# Side-chain replacements in a minibinder against a RimI-like acetylase

The target was the ribosomal protein S18 acetylase RimI-like enzyme from Sphingomonadales, possibly a single domain of it.

Target sequence: MIVRPGRQADIAALAVVELSASEVFAGTHMAWAVGQTSAPEHFSAALSQNALWVAEIGGTPVGYLRGERLENSFYIDEISVSQSHQRRGIGRSLMEAALAEAAKRRFTAACLTTDRTIPWNAPYYERFGFRVLAADRTPPALARRLAMQPSPARRCVMWRDLCRSGTATG

Starting binder sequence: GNKYYFKREFWPLMNEELLKSLIEQLKKNLDKLEDNKEELEAEGPDSPEVKEELEEVEEKLEQVEEQYEEAKEFYEEKFEEEEED

Predicted starting complex, target first:
Amino acid sequence: MIVRPGRQADIAALAVVELSASEVFAGTHMAWAVGQTSAPEHFSAALSQNALWVAEIGGTPVGYLRGERLENSFYIDEISVSQSHQRRGIGRSLMEAALAEAAKRRFTAACLTTDRTIPWNAPYYERFGFRVLAADRTPPALARRLAMQPSPARRCVMWRDLCRSGTATG
Amino acid sequence: GNKYYFKREFWPLMNEELLKSLIEQLKKNLDKLEDNKEELEAEGPDSPEVKEELEEVEEKLEQVEEQYEEAKEFYEEKFEEEEED
């Protein structure tokens, strides 16, 4: 398994990865997401910011993470792993690559939104140092992102500082 | 961002193998939605939450089924050269 920067040629394959990953939502209140993909321009936008990572096995994409700059923060837009390849550390490898690069680019934090009522969502991101951020402490741009999500009342913002390496001049 | 159907305009850019993978994956998504629908029907139709969930699943089934059939039709036009006759 290899994690690498994404390429334009990956985009169609990544949509299939997203479809496969969506199977986990069947039987939850997010069943509406089964069989849905992101618009292709979301992948292209991440590529233009060098913020698309692809996990592949034998040349075949099996997972991805895409993000974007949101002011001084790195926003994680989506992370997906094909259903048949889940629970093998692929998501961890993608997340670690993205967070390391975000720190290298001097982002002060990483952030995301997630459905807090899905039992495994927040615990998954907490393993990477994200914590739920209170609504009154949420930057306006991130609050706007949250408000644009499906079922925004079920979602929360999660935040992780990236400046904890201990040598930054601030 | 907002999620969309996988757009049909990108199908001509897929090679045969990738388009087969898309079709297979759409079939798996349909099967999962059918299972979910059957589970909801078995839970009892009178619950307002179950009724709302059934409507969402049925709408999604229609959407994914349409994509599946269109992708199969596109595949047949582009890669399964018609057998003579």

All structures and effects on binding were computed with a model, not measured.

## The third helix and the N-terminal loop

The first trial put serine in place of binder Lys60 and was predicted to boost binding greatly. On the third helix, the lysine had rested against target Trp32 and Gln36, whereas serine hydrogen-bonded to the Trp32 backbone. Binder Asn36 also reached target Gly27 and Ala31, and binder Glu56 met Trp32, suggesting that the shorter side chain let the helices settle closer. This design became the parent, the basis for further replacements.

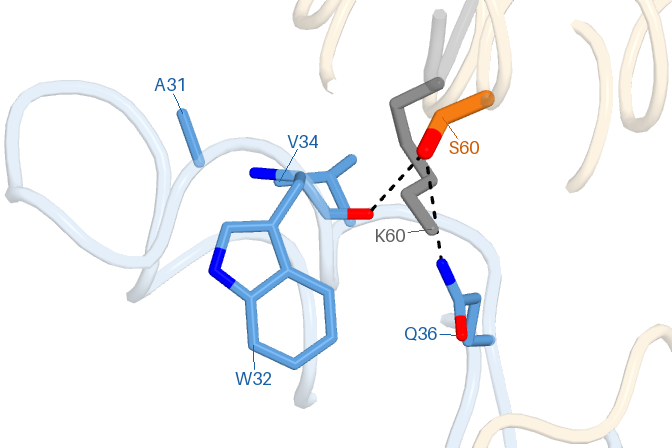
Serine (orange) in place of binder Lys60 (gray), with target Ala31, Trp32, Val34 and Gln36 in blue. These views use one predicted model apiece and draw its polar contacts as dashes; the text follows the consensus of the predictions, so the two can differ.

Arginine in place of binder Lys3, together with methionine in place of Glu56, was favored by the calculation. The lysine had lain against target Trp32 and Gln36, while arginine only grazed Thr37 and Ser38. Methionine kept the glutamate's contact with target Trp32, and a nonpolar chain may suit that ring better, though the two effects were not separated. Both replacements were carried forward.

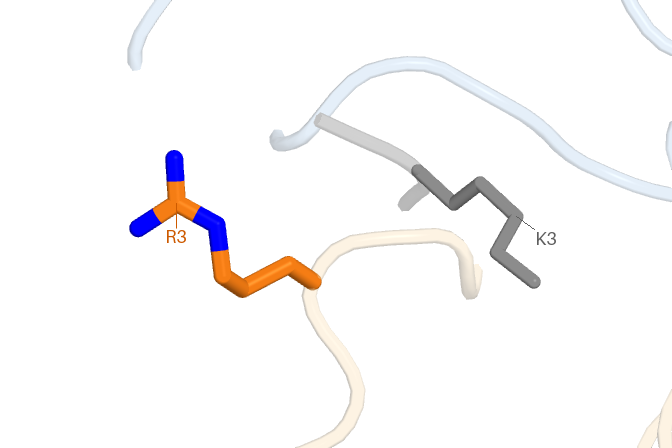
Arginine in place of binder Lys3, with the old binder overlaid on the new pose and no target residue near enough to draw.

The next trial combined glycine in place of binder Tyr5, tyrosine in place of Phe10 and aspartate in place of Gln67, and was expected to help. Phe10 had touched only target Pro40. In a shifted pose, the tyrosine also met Ile11, Ala12 and Ala15 and hydrogen-bonded to the Ser38 backbone. Neither Gly5 nor Asp67 of the binder held a lasting contact, so tyrosine offered the most visible explanation, although glycine's flexibility could also have mattered. All three entered the parent.

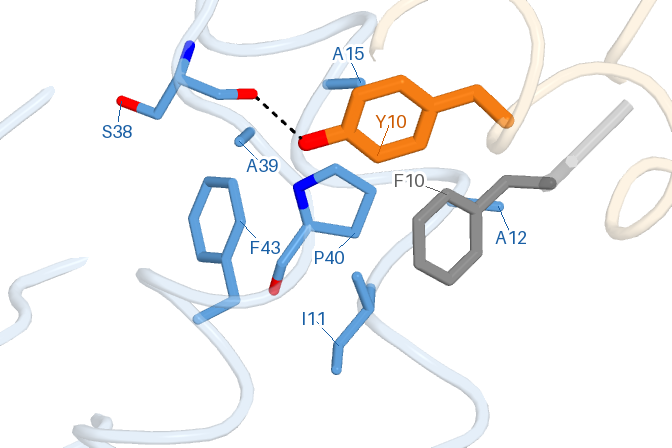
Tyrosine in place of binder Phe10, among target residues including Ile11, Ala12, Ala15, Ser38 and Pro40.

## The second helix and its neighbors

Aspartate in place of binder Ser21, with alanine in place of Gln25, was inferior to the parent by the score. Position 21 skimmed target Val16 either way. Gln25, however, had lain along target Leu19 and Ser20 and hydrogen-bonded to Glu23, which alanine had neither the length nor the polar group to do. That loss was the likelier cause, and the pair was dropped.

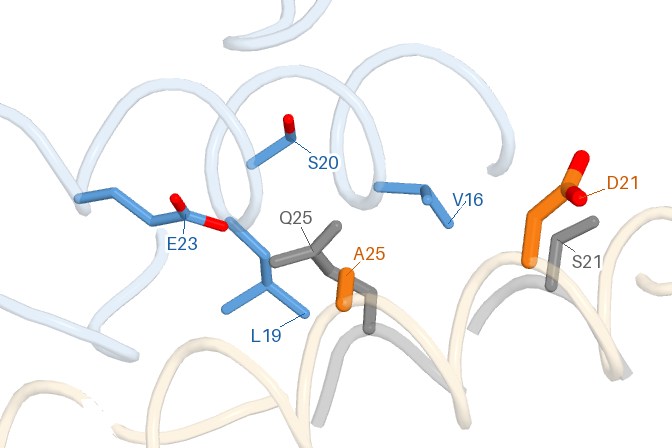
Alanine in place of binder Gln25 and aspartate in place of Ser21, beside target Val16, Leu19, Ser20 and Glu23.

Alanine in place of binder Leu33 and arginine in place of Gln63 were together predicted to diminish binding. Arginine preserved the glutamine's hydrogen bond to target Gln36, but alanine gave up the leucine's hydrophobic contact with target Val34. Binder Phe6 also changed partners. The lost Val34 contact plausibly contributed, and the parent stayed as it was.

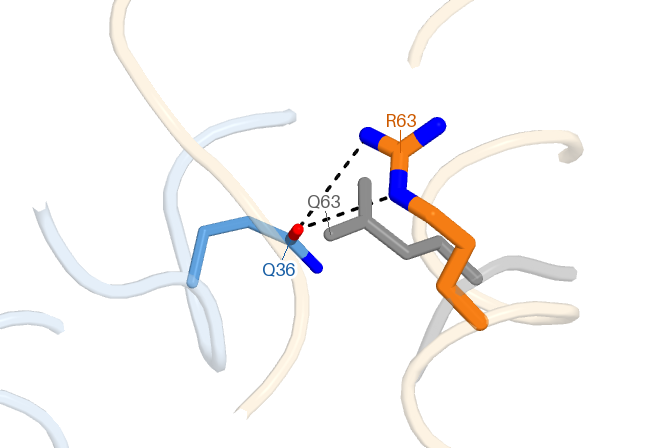
Arginine in place of binder Gln63, next to target Gln36.

The calculation strongly disfavored a trial with methionine in place of binder Phe6, tyrosine in place of Glu9 and phenylalanine in place of Leu33. Methionine lost the ring's contacts with target Thr37, Ser38 and Ala39. The other changes looked attractive: tyrosine removed a negative charge near target Glu41 and met Pro40, while phenylalanine touched target Trp32 as well as Val34. Binder Gln63 also lost its bond to target Gln36. No single replacement could be blamed, and none was kept.

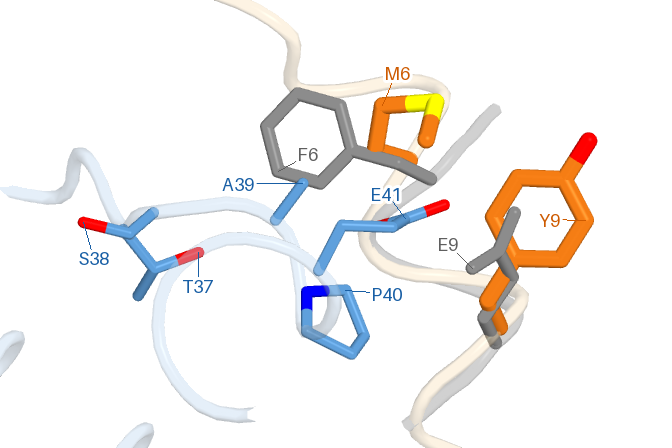
Methionine in place of binder Phe6 and tyrosine in place of Glu9, along target Thr37 to Glu41.

Tryptophan in place of binder Leu22, paired with phenylalanine in place of Asn29, was predicted to be highly deleterious. Leucine had touched target Val16, and tryptophan added Ala15, Leu19 and Thr37. Phenylalanine stayed against target Val34 and Gly35 but could not reproduce the asparagine's hydrogen bond to the target Leu19 backbone. Broader contact apparently did not make up for the missing bond or the added bulk, and the parent was retained.

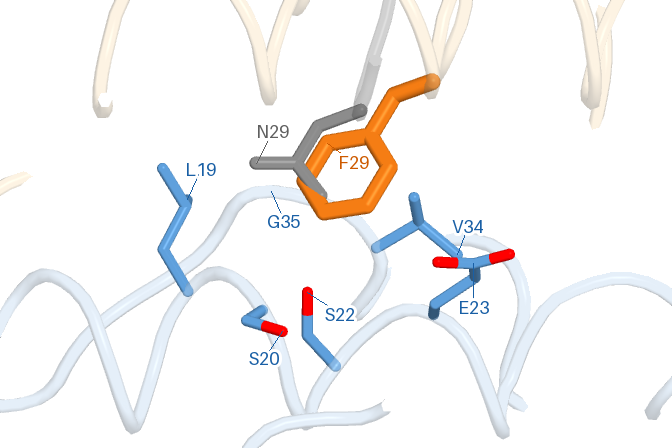
Phenylalanine in place of binder Asn29, with target residues including Leu19, Glu23, Val34 and Gly35.

Alanine in place of the binder's own Leu19 was superior by the score. Neither side chain made steady contact with the target, so the effect was presumably indirect. In the new model, binder Arg3 formed salt bridges with target Glu18 and Glu78 and leaned on Phe25, while binder Phe6 left target Thr37, Ser38 and Ala39. The contacts did not reveal why the loop rearranged. Ala19 joined the parent.

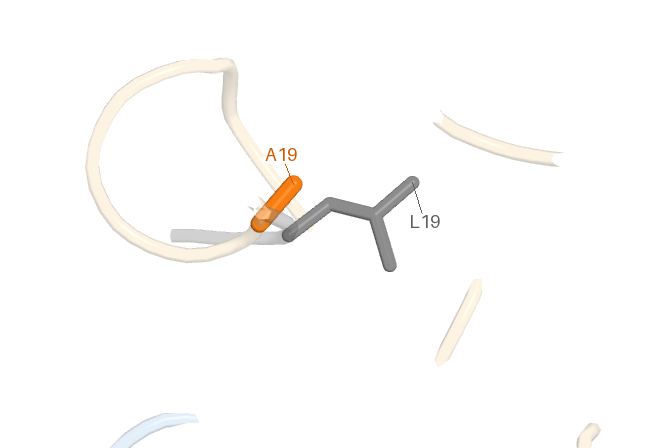
Alanine in place of binder Leu19, with no target residue close enough to be shown.

Serine in place of binder Asn36 was predicted to be neutral. Asparagine had touched target Ala26 and Ala31 and hydrogen-bonded to the Gly27 backbone, whereas serine only brushed these residues. The bond therefore seemed to be worth little, as can happen when water is an equally good partner. The parent kept Asn36.

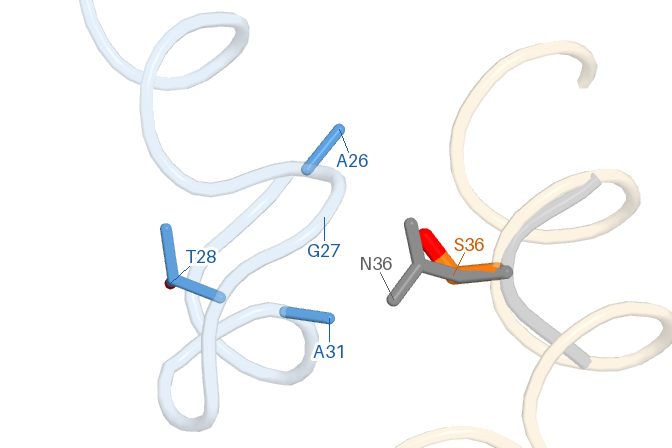
Serine in place of binder Asn36, near target Ala26, Gly27, Thr28 and Ala31.

## The binder's tyrosines and the target's loops

Leucine in place of binder Tyr4, with serine in place of Tyr10, was expected to hurt. Tyr4 had touched target Ala39 and made a main-chain hydrogen bond with Thr37, and leucine held neither. Serine kept only target Ala12 from the broad patch that Tyr10 had covered, losing the Ser38 backbone bond too. Binder Arg3's salt bridges also vanished, suggesting that these N-terminal contacts depended on one another. Both tyrosines stayed.

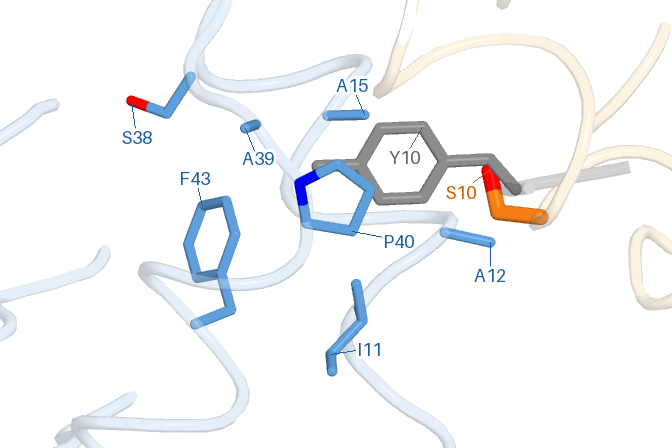
Serine in place of binder Tyr10, with target residues including Ile11, Ala12, Ser38, Pro40 and Phe43.

Arginine in place of both Lys28 and Asn36 of the binder left the score about level with the parent's. Lys28 had scarcely reached target Glu23, but Arg28 formed a salt bridge with it and a hydrogen bond with target Gln83. Arg36 retained only the contact with target Ala31. Gains and losses may have cancelled, or all may have been minor, and the pair was not adopted.

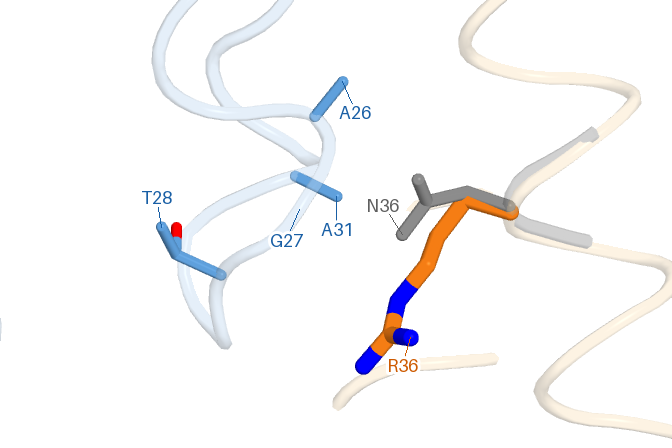
Arginine in place of binder Asn36, beside target Ala26, Gly27, Thr28 and Ala31.

On its own, glutamine in place of binder Val64 was predicted to diminish binding sharply. Valine had sat against target Gly35, and glutamine kept that contact while adding a hydrogen bond to the Val34 backbone. Farther away, binder Tyr4, Tyr10 and Leu13 lost their respective contacts with target Ala39, Phe43 and Ile11. A longer, polar side chain may have fitted here only by disturbing the rest of the interface. Valine remained.

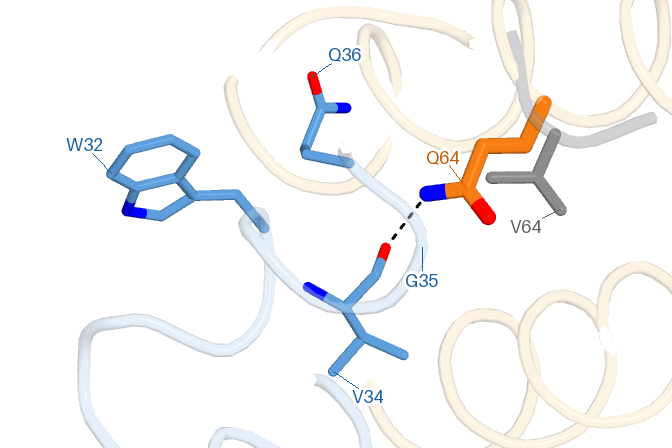
Glutamine in place of binder Val64, with target Trp32, Val34, Gly35 and Gln36.

## The helical face and the N-terminal segment

A trial with phenylalanine in place of binder Leu26, leucine in place of Asn36 and tyrosine in place of Glu53 was disfavored by the calculation. Position 26 still touched target Leu19, and tyrosine pressed on target His29, which glutamate had only grazed. Leucine lost the bond to target Gly27, but serine had shed it without penalty. A likelier cost lay in binder Arg3 leaving target Phe25 and Glu78, and binder Tyr4 losing its bond to target Thr37. The parent was unchanged.

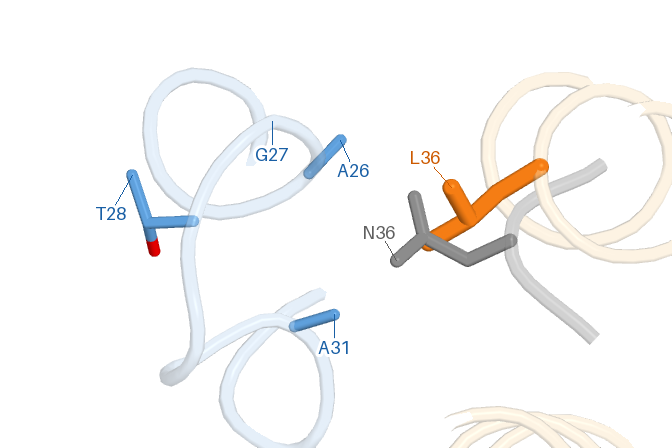
Leucine in place of binder Asn36, near target Ala26, Gly27, Thr28 and Ala31.

Serine in place of binder Arg3 was predicted to be deleterious. Arginine had paired with target Glu18 and Glu78 and lain against Phe25 and Gln36, while serine found no stable partner. Made alone, this replacement supported the value of a long, positive side chain at that acidic site, though it did not show that arginine surpassed the original lysine. Arg3 was retained.

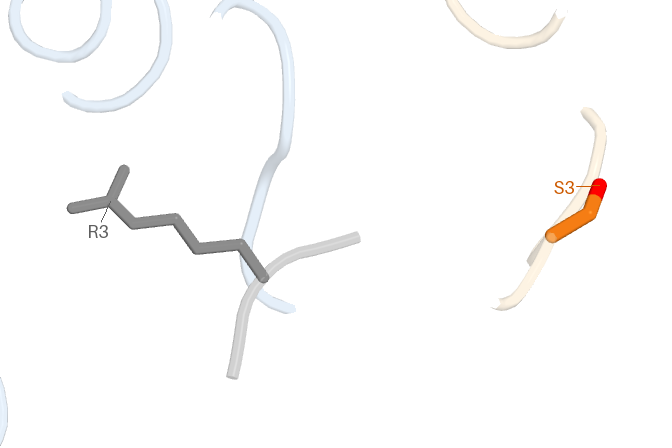
Serine in place of binder Arg3, with the old binder superimposed on the new pose and no target residue within drawing range.

Methionine in place of both Lys7 and Glu53 of the binder, with phenylalanine in place of Leu18, was inferior by the score. Met7 lost the lysine's contacts with target Ala39 and Pro40. Phe18 kept target Ala12 and Ala13 but not Val16, and position 53 stayed at the margin, now near target Thr28. Binder Arg3 also lost its salt bridge to target Glu18. Any of these losses could have contributed, and the replacements were set aside.

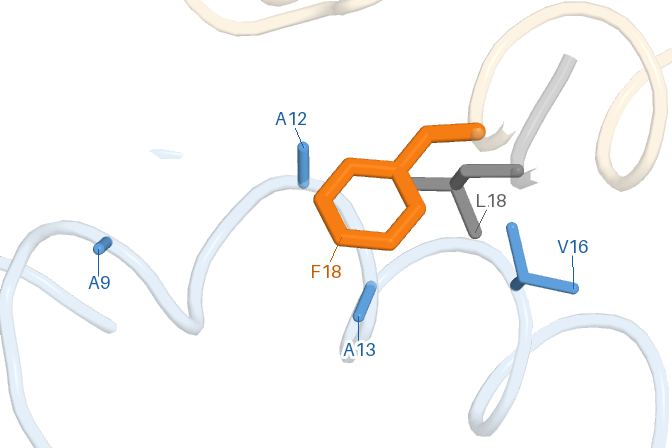
Phenylalanine in place of binder Leu18, with target Ala9, Ala12, Ala13 and Val16.

## The whole interface

The best design was the parent that emerged when alanine replaced binder Leu19. It carried Arg3, Gly5, Tyr10, Ala19, Met56, Ser60 and Asp67, was far superior to the start by the score, and had a confidently predicted interface.

Final binder sequence: GNRYGFKREYWPLMNEELAKSLIEQLKKNLDKLEDNKEELEAEGPDSPEVKEELEMVEESLEQVEEDYEEAKEFYEEKFEEEEED

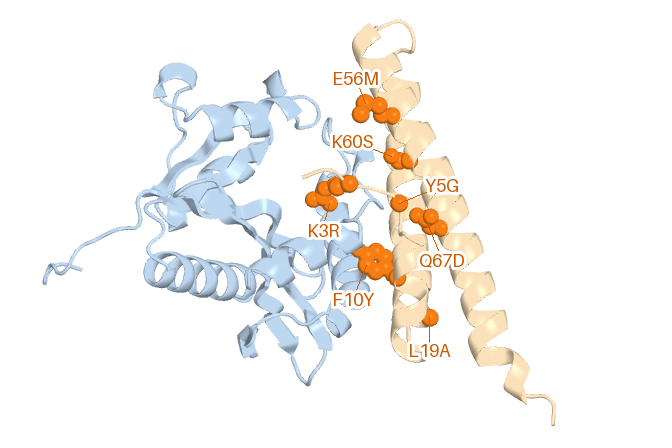
The final complex, with the target in pale blue, the binder in pale orange and side chains that differ from the start as orange spheres.

Near the binder's N-terminus, the predictions favored a long, positive residue at position 3 for target Glu18 and Glu78, Tyr4 with its backbone paired to target Thr37, and Tyr10 to cover the nonpolar patch around target Ala12 and Pro40 while bonding to Ser38. On the second helix, they favored keeping leucines at 18, 22, 26 and 33 against target Val16, Leu19 and Val34, and amides at 25 and 29 for hydrogen bonds, although that evidence came from combined replacements. On the third helix, they favored a small serine at 60 and a compact, nonpolar valine at 64, possibly aided by methionine at 56 against target Trp32.

The calculations argued against long polar side chains at binder positions 60 and 64, shortening Arg3, and the tested combinations that put aromatic rings on the second helix. An extra hydrogen bond or salt bridge did not reliably improve predicted binding, so each local gain had to be weighed against changes across the rest of the interface.